The target is an addiction module antidote protein, the antitoxin of a bacterial toxin-antitoxin pair. Its binding site is largely helical, with tyrosines (Y10, Y15, Y25, Y39), small nonpolar residues (A24, A28, V29) and acidic ones (D21, E31, E32, D36).

Target sequence: MTSKETFSRYDSADYLKSEQDIVAYLEAVIEEGGDDPVYIAQALGVVARAHNMSQLARDTGMSREGLYKALSEDGNPSFATIVKVAHALGLRLGFKPAA

The binder is an 84-residue minibinder that meets this site mainly through its second helix.

Starting binder sequence: MSEKDRKLLDKLLDRADKTFAEIDRELAAAGIPPMSKYHKLDVRAPIRAMVAHKGPKGLTDEQMKQKVKDLLDVVMASERAKIQ

A model of the two together, with the target as the first chain:
């Protein structure tokens, strides 16, 4: 059992129910870790697992196993995958000036 | 985020960082690598998000402090399990 798996499930169901919750979490991820692609992908994995992995897999056109692996700490998802996941979660990607 | 909420957040994140330092010291004594940067961020980000959302969730400062304490207790127990 990895500490990552145990940690990722501590209280996320209460935390990631609405689109507003998801945005707040992802904004917090960026505030804490910046634009680190590994961390961003892992954060999307946390969100995906907190919702409905089967539904998200269908919406993105990926197998459940493939989606799980892409969003794991060892995954290297394509940008297309990130966009598909964001859209399936009801989100739209945007850009802000770096400070 | 209000100035009051920012002060609460800083206090809770400081508590988390102190917990990480204690864990890392115990792991080092056992010859085990420290918590990774990503594990520490995985603890800090939920704390930040909870404070940002405490108003909409109807959470008091005391409830937030308890939720963070419970989280850090779980993290501590999980990392200490690697030693045994």
């Amino acid at each position: 059992m990895t500490s990552k798996e145990t940690f990722s499930r501590y209280d996320s169901a209460d935390y990631l129910k609405s689109e507003q919750d998801i945005v707040a979490y992802l904004e917090a991820v960026i505030e804490e870790g910046g634009d680190d692609p590994v961390y961003i992908a892992q954060a999307l994995g946390v969100v995906a697992r907190a919702h409905n992995m089967s539904q998200l897999a269908r919406d993105t056109g990926m197998s459940r196993e493939g989606l799980y692996k892409a969003l794991s700490e060892d995954g290297n998802p394509s940008f297309a995958t990130i966009v598909k996941v964001a859209h399936a979660l009801g989100l739209r990607l945007g850009f802000k000036p770096a400070a | 985020m209000s100035e009051k909420d920012r002060k609460l957040l800083d206090k809770l994140l400081d508590r988390a960082d102190k917990t990480f330092a204690e864990i890392d010291r115990e792991l080092a004594a056992a010859g085990i690598p420290p918590m990774s940067k990503y594990h520490k961020l995985d603890v800090r980000a939920p704390i930040r998000a909870m404070v940002a959302h405490k108003g909409p969730k109807g959470l008091t400062d005391e409830q937030m402090k308890q939720k963070v304490k419970d989280l850090l207790d779980v993290v501590m127990a999980s990392e200490r399990a690697k030693i045994q």

All structures and effects described here come from computational prediction, and real binding may differ. Each design is compared with the parent sequence, the best one found up to that point.

The first design changes R to D at position 44, in the second helix, where arginine forms a salt bridge with target E32. Against the target, the D44 form is predicted to perform far worse than the parent sequence. No reliable complex emerges, probably because an attractive charge pair gives way to two acids.

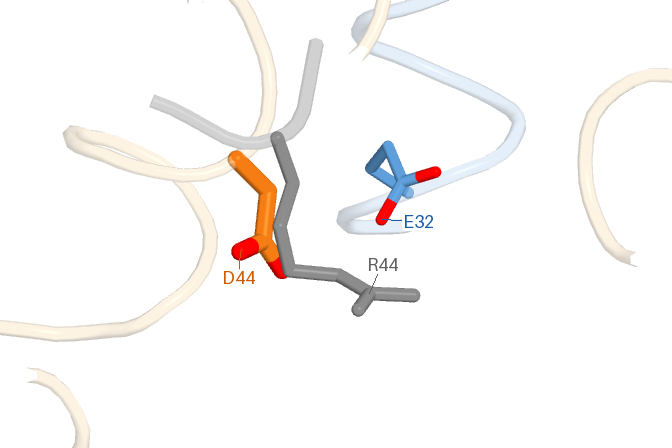
R to D at position 44 beside target E32, overlaid on the parent pose, with the old side chain gray, the new one orange and target residues blue. These views use one predicted model apiece and draw its polar contacts as dashes; the text counts only contacts that most of the models share.

One turn along, R48 touches target A28 and E31 and also pairs with E32. With R to G at position 48, the modelled hold on the target loosens greatly. The binder has no dependable placement. Glycine gives up both charge and contact surface, and may destabilize the helix too.

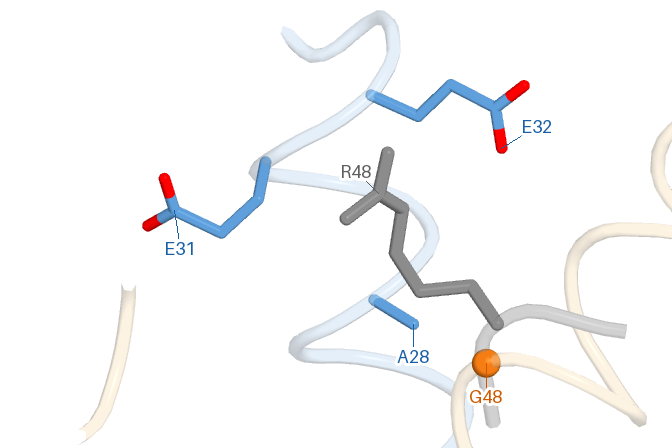
R to G at position 48, with target A28, E31 and E32.

Between these arginines, A45 rests against target A28 and V29. With A to I at position 45, the predicted association seems to deteriorate. The binding arrangement becomes uncertain. Isoleucine is nonpolar like its neighbours, but its branched side chain may need more room than they allow.

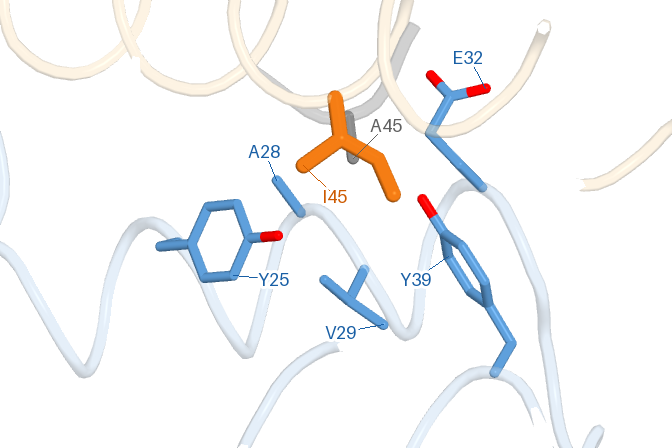
A to I at position 45, with target Y25, A28, V29, E32 and Y39.

The next design combines A to E at position 45, facing that same nonpolar patch, with I to E at position 47, which has no regular target contact. Predicted affinity goes down sharply. No trustworthy complex forms. Acid against the patch could be costly, as could losing an isoleucine that may support the binder's fold, and the two cannot be separated.

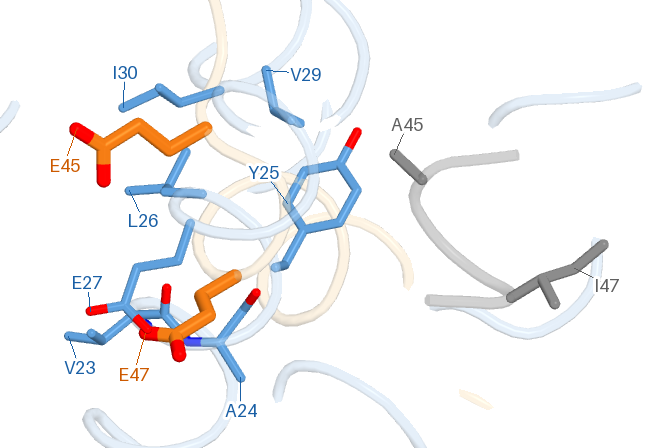
A to E at position 45 and I to E at position 47, overlaid on the parent pose, with nearby target residues including A24, Y25 and V29.

Another design changes R to H at position 44, the partner of target E32. The H44 form is expected to perform worse than the parent sequence. Its placement is unresolved. Histidine is shorter and mostly neutral, so both replacements here suggest a need for arginine's reach and positive charge.

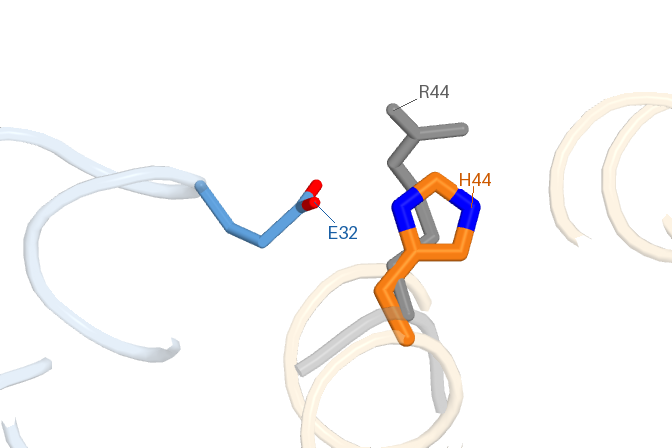
R to H at position 44, overlaid on the parent pose, with target E32.

Farther along the helix, H53 touches target Q20 and A24 and hydrogen-bonds to D21. With H to R at position 53, the computed hold on the target tightens. Arginine keeps these neighbours and forms a salt bridge with D21, a likely source of the gain. This design becomes the parent sequence.

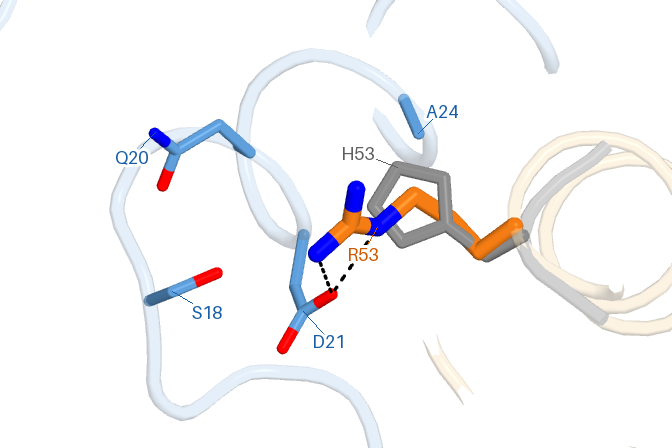
H to R at position 53, with target S18, Q20, D21 and A24.

Binder A49 lies against the ring of target Y25. With A to G at position 49, the modelled association seems to deteriorate markedly. Glycine only grazes target Y15 and A28, and binder Y38 loses contact with target Q42. The alanine methyl group probably both fills space and steadies the helix.

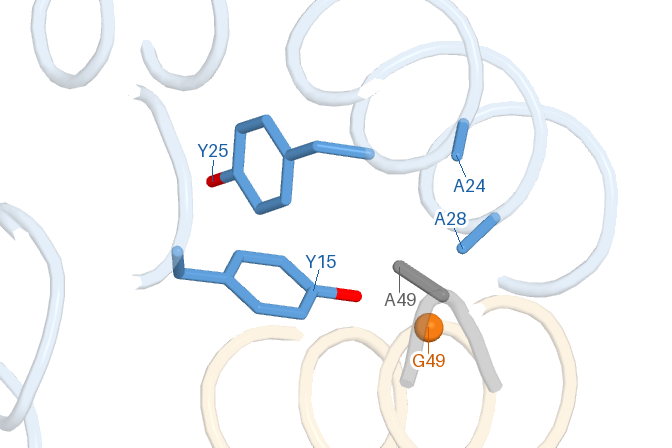
A to G at position 49, with target Y15, A24, Y25 and A28.

The following design changes A to G at position 45, opposite target A28 and V29. Predicted affinity for this variant drops steeply. The complex is poorly defined. Taken with the isoleucine result, this suggests a close fit that tolerates neither a gap nor added bulk.

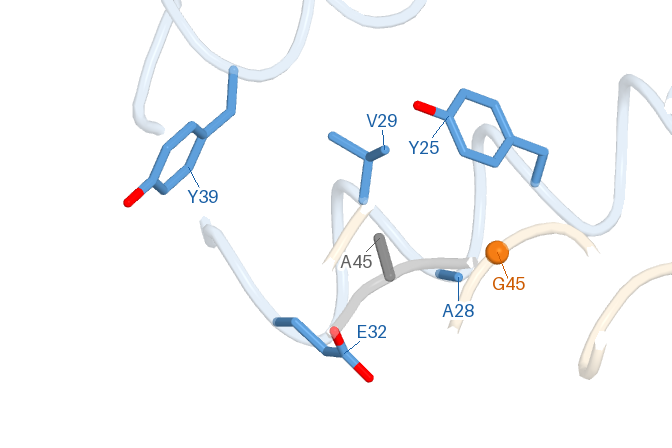
A to G at position 45, with target Y25, A28, V29, E32 and Y39.

Two changes come next: P to A at position 56, in the second helix, and K to E at position 65, in the third. Neither original residue consistently touches the target. This form is predicted to perform better than the parent sequence. The new residues also stay clear of the target, so contacts do not explain the gain, and neither change can be credited alone. Both enter the parent sequence.

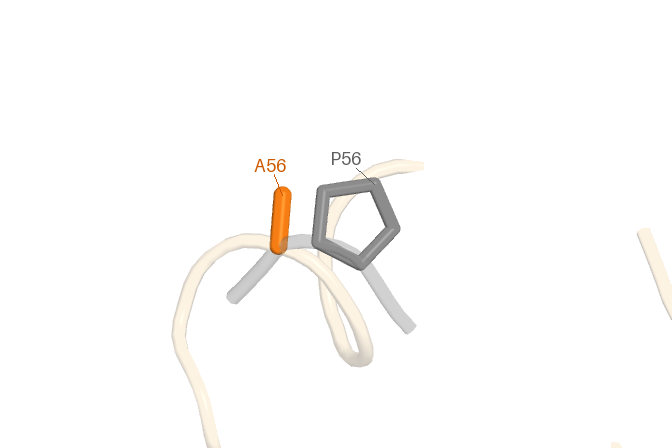
P to A at position 56, with no target residue near enough to draw.

Back at the contact with target A28 and V29, a design changes A to D at position 45. The predicted hold on the target loosens greatly. No convincing arrangement is found. Aspartate would press a charge against nonpolar groups, close to the like charge of target E32.

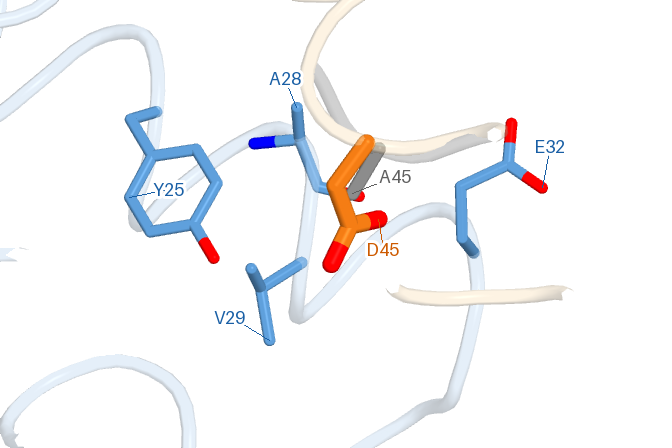
A to D at position 45, overlaid on the parent pose, with target Y25, A28, V29 and E32.

The next design pairs D to F at position 42, which skims target Y25 and V46, with M to N at position 50, which touches target Y15. The computed association seems to hold about level. F42 reaches target Y25, V29, Y39, Q42 and A43, while N50 still meets Y15. Binder Y38 gains a hydrogen bond to target Q42 and contact with E73, but binder R48 fits less closely against target E32. Gains and losses may cancel, and neither change is kept.

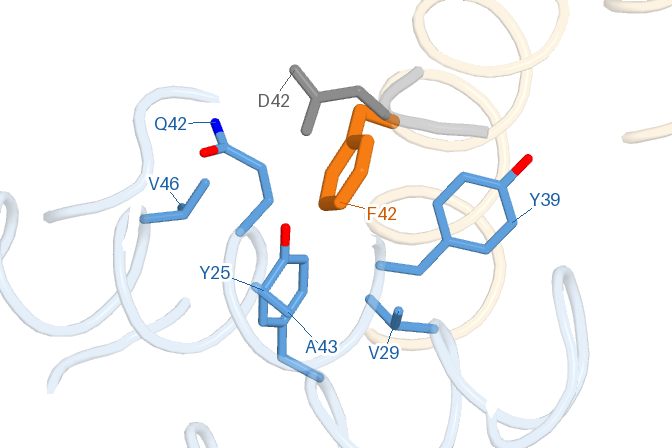
D to F at position 42, with target Y25, V29, Y39, Q42, A43 and V46.

In the binder's first helix, L13 just brushes target E32. With L to I at position 13, predicted affinity stays about the same. Isoleucine makes the same glancing contact, as suits a conservative change at the interface's edge. The parent sequence keeps leucine.

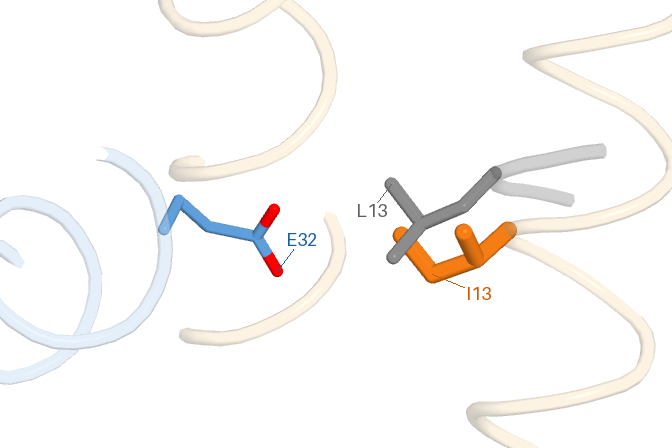
L to I at position 13, with target E32.

A further design changes P to A at position 46, where proline now lies against target Y15 and Y25. The A46 form is expected to perform better than the parent sequence. Alanine only lightly touches target Y10, S12 and Y25, but the binder shifts. Its S36 hydrogen-bonds to target E73, and its Y38 gains contact with E73 and a backbone hydrogen bond with target Q42. Binder R48 loses close packing with target E32, and binder K57 loses a hydrogen bond to target D14. Removing a mid-helix proline may let the helix settle more favorably. The change is carried forward.

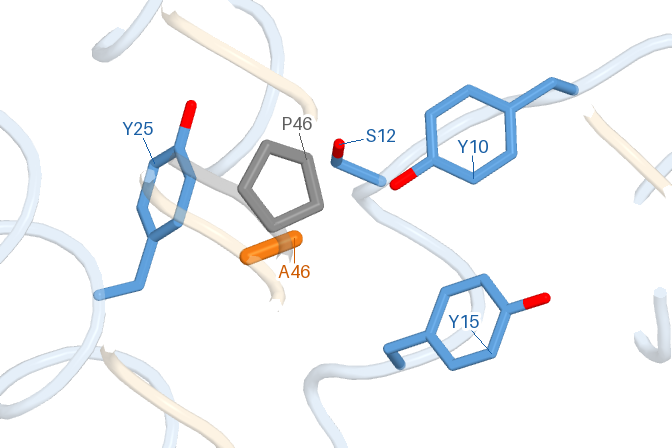
P to A at position 46, with target Y10, S12, Y15 and Y25.

Next, R to K at position 53, the partner of target D21, accompanies L to W at position 71, which rests on target Y10 and Y15 from the third helix. The modelled hold loosens greatly. Both new residues keep those contacts, and binder D42 gains a backbone hydrogen bond with target Y39. However, the binder loses its Y38 bond to target Q42, its A49 contact with target Y25 and its V74 contact with target Y10. Tryptophan's bulk may displace the helices, though lysine could also contribute.

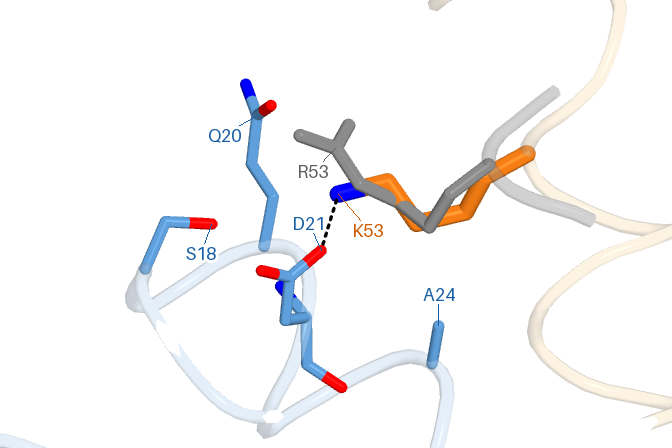
R to K at position 53, with target S18, Q20, D21 and A24.

Another design changes A to R at position 45, against target A28 and V29. The predicted association seems to deteriorate. Arginine adds contact with target Y25, and binder R48 closes on target E32 again, but the backbone hydrogen bonds of binder Y38 and L41 with target Q42 and Y39 disappear. As with isoleucine, the likely problem is size.

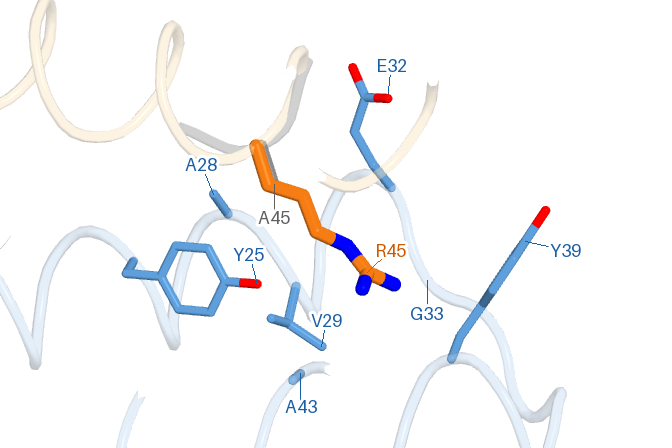
A to R at position 45, with target residues including Y25, A28, V29 and E32.

R to K at position 53, opposite target D21, is also combined with S to R at position 78, where serine touches target R9 and Y10 and hydrogen-bonds to the Y10 backbone. Predicted affinity goes down sharply. K53 keeps the salt bridge but leaves target Q20. R78 abandons Y10 for the backbone of target S8, placing its charge beside target R9, and binder Y38 loses its bond to target Q42. Lysine 53 is common to two poor designs but is never tested alone, so its share is uncertain.

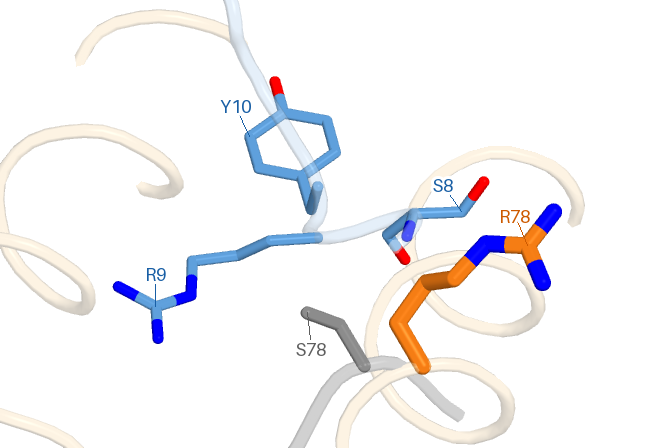
S to R at position 78, with target S8, R9 and Y10.

The best design overall carries P to A at positions 46 and 56, H to R at position 53 and K to E at position 65. It is predicted to bind far better than the starting binder, with a confidently modelled interface.

Final binder sequence: MSEKDRKLLDKLLDRADKTFAEIDRELAAAGIPPMSKYHKLDVRAAIRAMVARKGAKGLTDEQMEQKVKDLLDVVMASERAKIQ

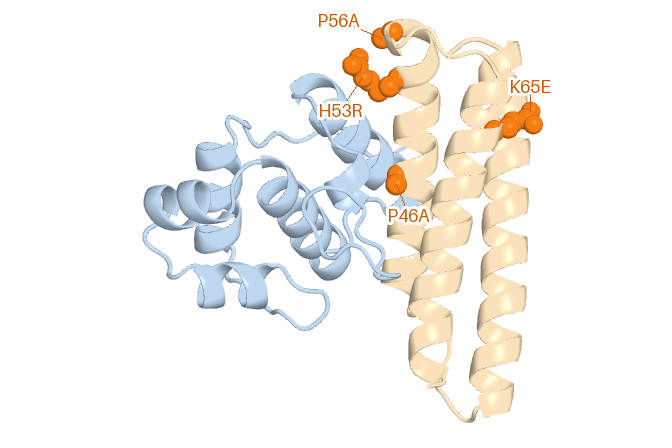
The final complex, with the target pale blue, the binder pale orange and the changed side chains as orange spheres.

For this target, the predictions favor a helix with a small nonpolar centre flanked by long, positive side chains. Binder R44 and R48 pair with target E32, and binder R53 and K57 with target D21. Alanine fits at positions 45 and 49, against target A24, Y25, A28 and V29, and is preferred to proline at 46. Around this core, binder Y38 and L41 supply nonpolar contact and backbone hydrogen bonds near target Y39 and Q42, while binder L71, V74, V75 and S78 cover target Y10.

The predictions argue against glycine at 45, 48 or 49, acids at 44 or 45, histidine at 44 and larger side chains at 45. They also disfavor lysine at 53 combined with tryptophan at 71 or arginine at 78.